Fitting a Helical Minibinder to a DUF402 Protein

How do you cover a greasy patch when it is ringed by charges and polar loops? That is the problem posed by this site on a DUF402 domain-containing protein from Bacillales, and we approach it with a 64-residue minibinder. Every structure and outcome here is computed, and none comes from an assay.

Here is the target: MKRKFGDRANWRRISRRRFTCRYVESERFTGYITLYTIYNLKEPLWKTYGNHTYRIADKGYSWLQYFPENCHYIVTAMFNERQEIIQWYIDTCKIQGVTDQGVPWFDDLYLDVVVLSNGEVFLLDEDELDDALRRSDITTEDYNLATLTAKHLLHEIDAHQFPYFMMSLEHRKQLFENGEFRRKI

And here is the starting binder: MLTKGQKNAIEFLKFLIREFEEVIEAGIKVIKDNTEENREELEMKASRASQYFRLFVKLYGKLQ

The two are predicted to dock like this:
């Protein structure tokens, strides 16, 4: 189980970036929202899903991250340099927290749900979760939490009840209008 | 009675209307003042609105 930080301070691919973070309390979302904007990097980051390959990090790309309070998942909406959505990447997690410097973090439970901009949905890294249980790096309770969370996410997506699709498009538009979080999100 | 998923789809359609209204406004700007900047804004907004419409069809086109 690996702890990941919202500002990705140890991500050596990125040489220049901006990270902003805001705690939000509203009817539709309570938790931390972060924006990670890439200004310069050593080389683009590519991912392959099904039979298509996508750039998910390059100059001008931005990652809008949601750390919902009291939840076992993190949502990252990834946008290209033209502010077009690439994908939503959903990490399952055991616990979340925040550093003394105000940086959100989570303990990763391996399973990921990915929704591509063409609507395709993928469940990733089941083998990594199985291996972690086999090695006793996680408990049976952790394994069940990850699988139940992923199943719940997949159900919400299929039932058209996943709020992050529209919310992230609205939020990213508001942020690009002035390059920062607005007072009202 | 509408389901929660159906209500969400309707809200997305309302969001799309607002996006296309911005495309229209950008188009009017080009008509009134045909600068490179105004043309680039129109293209960006039209591309984004088109992507959001395709997204609606893919994400909400199979309602139960």

The binder's first helix lies across target Met166, Leu169, Glu170 and Lys173. Its second runs from target Glu84 past Trp88 to His160. At each step we make substitutions in the binder and compare the result with the reference, our best design so far.

We begin with K58N/K62G, which is predicted to bind more tightly than the reference. Binder Lys58 only rests against target Asn118, whereas Asn58 also hydrogen-bonds to the backbone of Ser117. Gly62 gives up a faint touch on target His160. The new bond is a plausible reason, though we cannot separate the substitutions. Both carry forward.

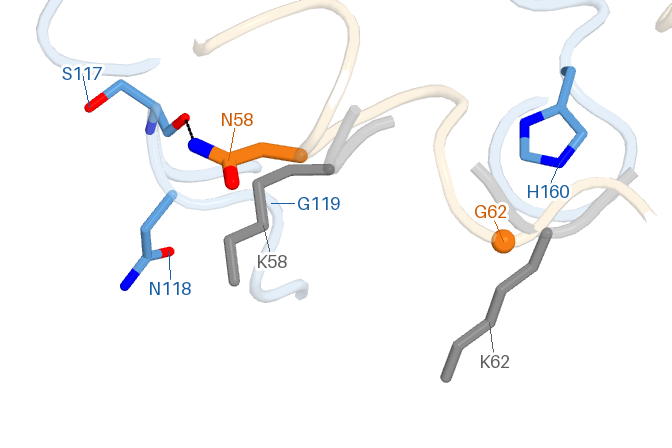
K58N/K62G near target Ser117, Asn118 and His160, with old side chains in gray, new ones in orange and target residues in blue. Each close-up shows one of several predicted models, with close polar atoms joined by dashes; the text follows the consensus of the predictions, so the two can differ.

Next is L55N/L59W, and predicted binding falls sharply. Binder Leu55 lies against target Ile85, Trp88, Ser117 and Leu169, a surface that Asn55 hardly reaches. Trp59 keeps target Phe165 but loses Trp88 and the backbone bond to His160. Polarity at one position, bulk at the other, or both probably spoil this largely nonpolar fit.

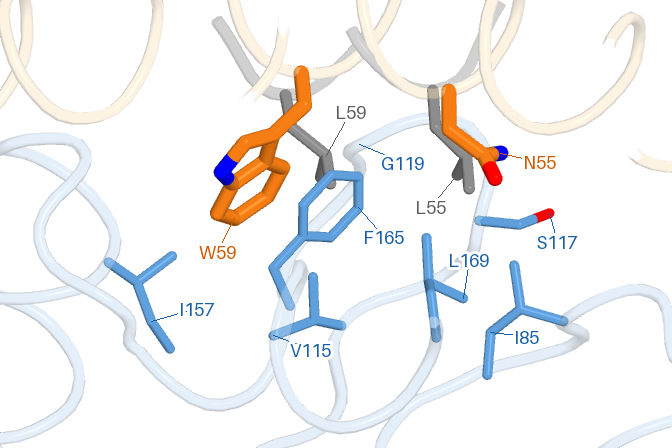
L55N/L59W among target Ile85, Val115, Ser117, Phe165 and Leu169.

With L63W, the modelled interaction is essentially unaffected. In the binder's tail, tryptophan leans on target His160 just as leucine does, so the larger ring finds no new partner. We keep leucine.

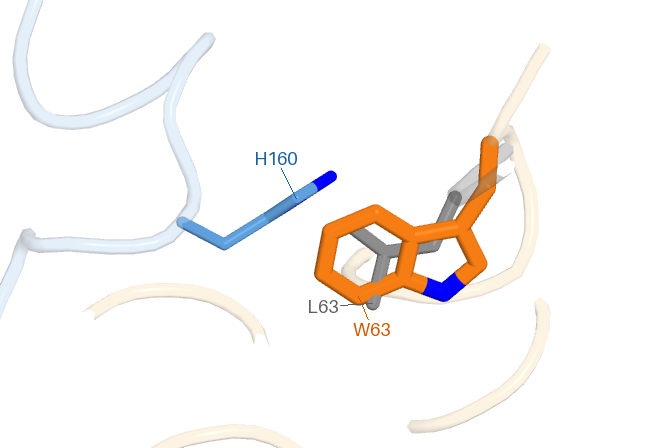
L63W beside target His160.

On this prediction, E11M/N58V makes binding no different. Binder position 11 touches target Met166 either way. Val58 trades the bond to target Ser117 for contact with Gly119, suggesting that the bond is dispensable. The reference stands.

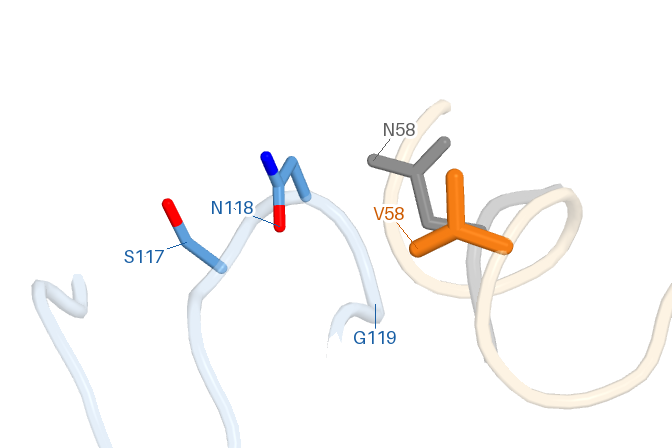
N58V beside target Ser117, Asn118 and Gly119.

E11Q/L63Q is likewise computed to be indistinguishable from the reference. Binder Gln11 still meets target Met166, while Gln63 lets go of His160. Apparently neither the charge at 11 nor the tail contact matters much here, and we adopt neither substitution.

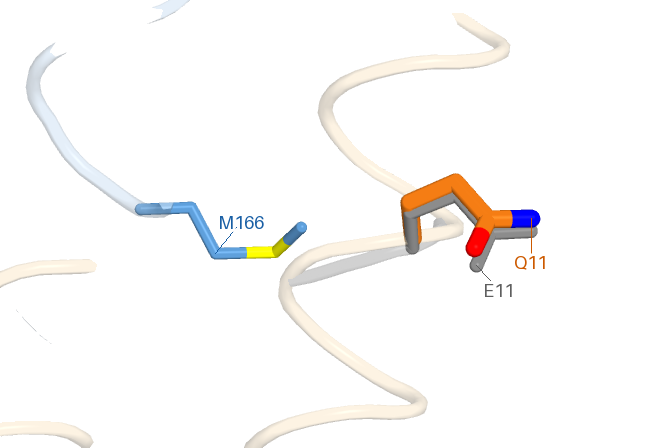
E11Q beside target Met166.

The R48Q variant is expected to bind about as well as the reference. Binder Arg48 lies against target Lys173, positive beside positive, while Gln48 only grazes Lys173 and Gln83. Relief from repulsion may be offset by lost packing, and binder Lys45 now sits near that same lysine. Arginine stays.

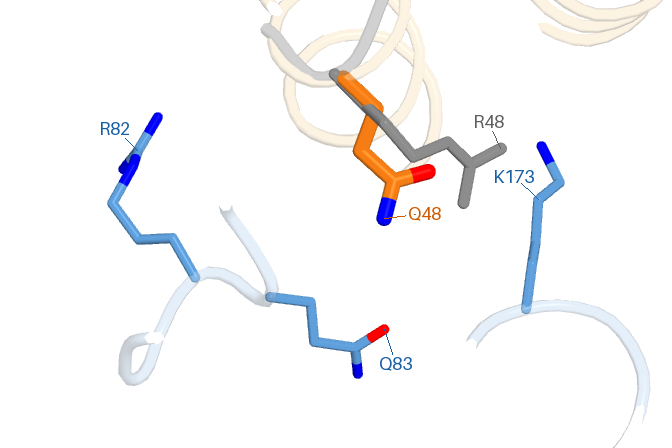
R48Q near target Arg82, Gln83 and Lys173.

Taken alone, Q51N may well bind more tightly, by the prediction. Both amides touch target Glu84 and hydrogen-bond to the backbone of Ile85. The differences lie elsewhere: binder Met44 reaches target Arg82, Arg48 bonds to Gln83, and Phe15 meets Lys173, although binder Leu55 and Leu59 lose some packing. Perhaps being one methylene shorter lets the helix settle closer to this loop. Asn51 joins the reference.

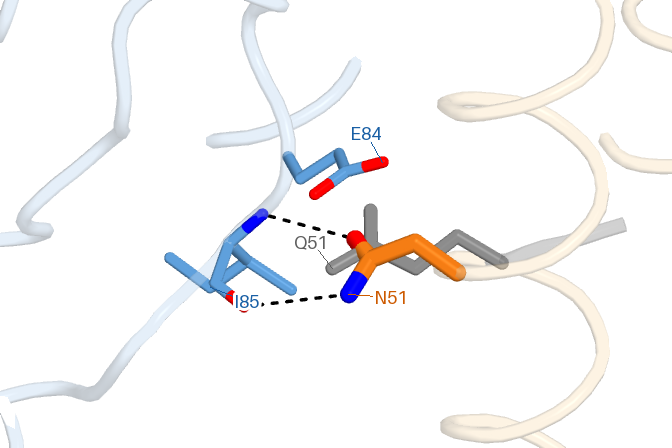
Q51N beside target Glu84 and Ile85.

For E19Y/N58Y, the predicted direction is downward. Tyr19 gains a bond to the backbone of target Leu169 but cannot keep glutamate's salt bridge to Lys173, and binder Arg18 loses its bridge to target Glu170. Tyr58 drops the bond to target Ser117. Since the valine variant tolerates that loss, I suspect the missing salt bridges or the added bulk. We set this pair aside.

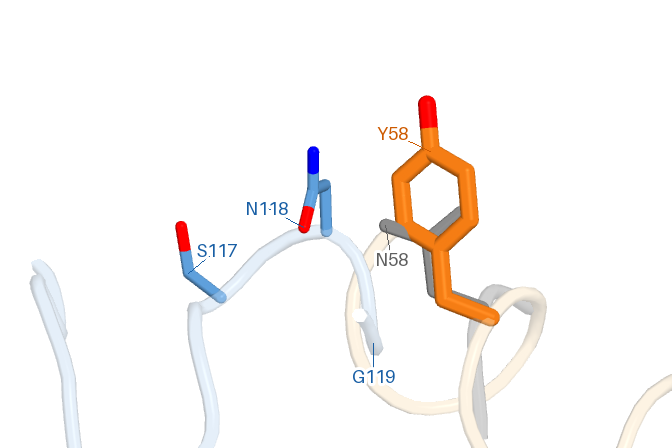
N58Y beside target Ser117, Asn118 and Gly119.

Under R48H, the modelled interaction is disfavoured. Histidine bonds to the backbone of target Arg82 but gives up arginine's contacts with Gln83 and Lys173, and binder Asn51 loses its bond to target Ile85. Glutamine is tolerated on the earlier reference, so positive charge is probably not the point; a short, rigid ring may simply fit less well. We retain arginine.

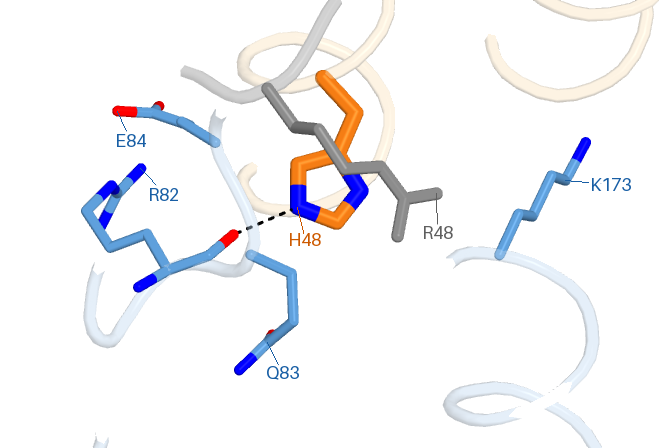
R48H near target Arg82, Gln83, Glu84 and Lys173.

On this prediction, M44F/L55V/L63V makes binding stronger. Phe44 covers target Gln83 as well as the Arg82 that methionine touches. Val55 keeps target Trp88 and Ser117, and Val63 restores contact with His160. Meanwhile binder Leu59 gains target Trp88 and Val115. Closer nonpolar packing seems a reasonable explanation, but no one substitution can take the credit. All three enter the reference.

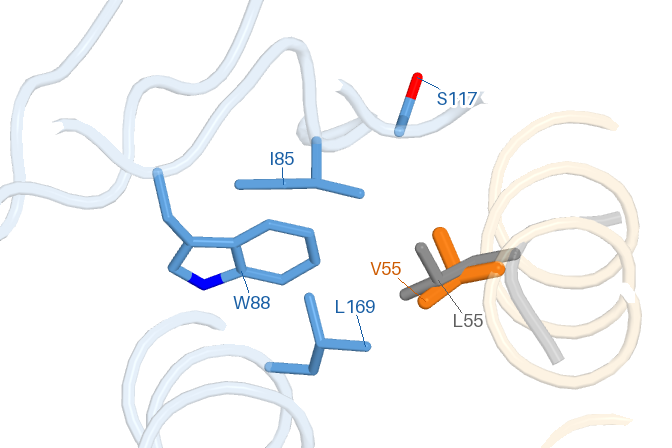
L55V among target Ile85, Trp88, Ser117 and Leu169.

Now Y60M, which is probably on a par with the reference in the model. Binder Tyr60 touches target His160 and Phe165, and methionine keeps only His160. The ring therefore seems optional, though we leave it in place.

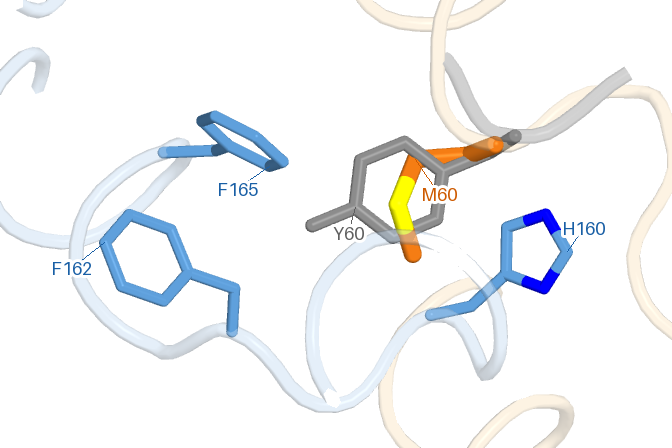
Y60M near target His160, Phe162 and Phe165.

The K4S/E19Q/Y52E variant is a weaker predicted binder. Ser4 still touches target Gln161, but Gln19 loses the salt bridge to Lys173. Glu52 forms a bridge to target Arg172 at the cost of tyrosine's contact with Lys173 and its bond to the Gln83 backbone. The new ion pair seemingly cannot repay these losses, and the reference holds.

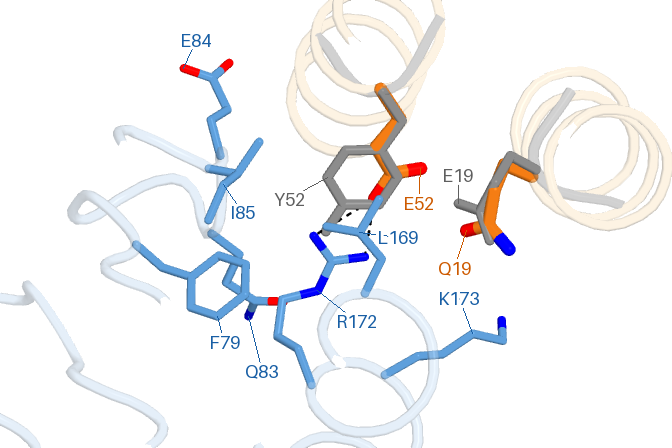
E19Q/Y52E near target Gln83, Leu169, Arg172 and Lys173.

Taken together, G5T/E11Y/N51H is computed to bind less tightly. Replacing a barely engaged glycine, Thr5 adds hydrogen bonds to target Ala159 and Gln161. Tyr11 adds bonds to target Arg28 and Glu170, and His51 keeps the bond to Ile85. Some packing on target Glu170 and Lys173 disappears, but the contacts do not clearly explain the result. We keep none of these.

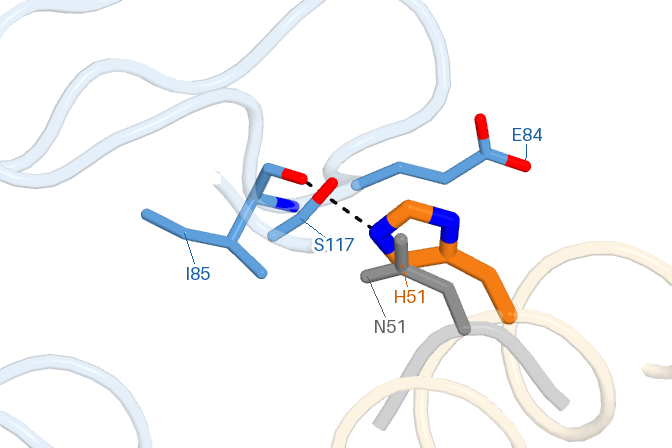
N51H near target Glu84, Ile85 and Ser117.

For G5D/F15L/F44L, predicted binding drops steeply. Asp5 rests on target His160. Leu15 loses phenylalanine's contacts with target Met166 and Lys173, and Leu44 keeps Arg82 but loses Gln83. Leucine may be too small to replace these rings, although the new charge could also contribute. The reference is unchanged.

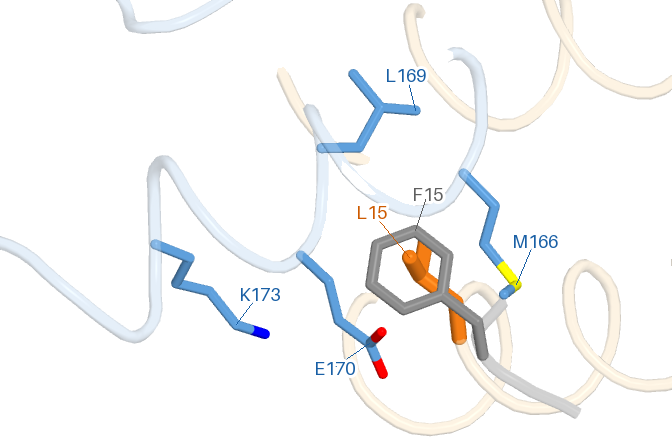
F15L against target Met166, Leu169, Glu170 and Lys173.

Under K4R/F15N/R48F, the modelled interaction is strongly disfavoured. Arg4 touches target Gln161 as lysine does. Asn15 exchanges a broad packing surface for a hydrogen bond to target Glu170. Phe48 lies on target Leu169 and Lys173 without bonding to Gln83, and binder Phe44 leaves Arg82 and Gln83. Again a large setback accompanies removal of Phe15, which is suggestive without isolating it. We discard this variant.

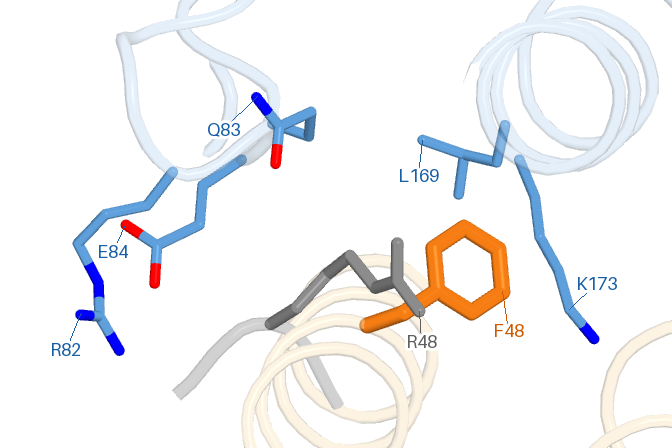
R48F near target Arg82, Gln83, Leu169 and Lys173.

Our best design, then, carries M44F/Q51N/L55V/K58N/K62G/L63V. It is predicted to bind far better than the start, with a confidently modelled interface.

Its sequence is: MLTKGQKNAIEFLKFLIREFEEVIEAGIKVIKDNTEENREELEFKASRASNYFRVFVNLYGGVQ

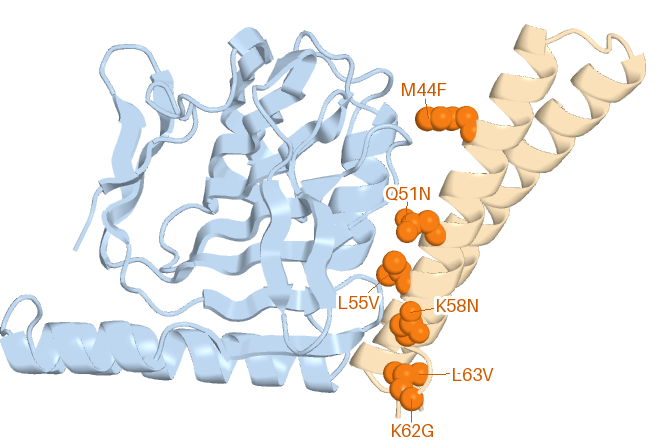
The final complex, with the target in pale blue, the binder in pale orange and side chains that differ from the start as orange spheres.

So what does this target want? The predictions favor a nonpolar centre: a broad ring at binder position 15 across target Met166 and Leu169, and aliphatic side chains at 55 and 59 against target Trp88. Along the target loop from Arg82 to Ile85, they favor a short amide at 51, the only gain traced to a single substitution, supported by Phe44, Tyr52 and a flexible polar side chain at 48. At the rim, they favor keeping binder Glu19 paired with target Lys173, with asparagine or valine at 58. Binder positions 11, 60 and 63 look more forgiving.

The predictions argue against rings at 48 and, less certainly because these changes come in groups, against shrinking Phe15, making 55 polar, enlarging 59 or neutralizing Glu19. Avoid judging a design by its new hydrogen bonds alone: in these models, they do not reliably make up for lost packing.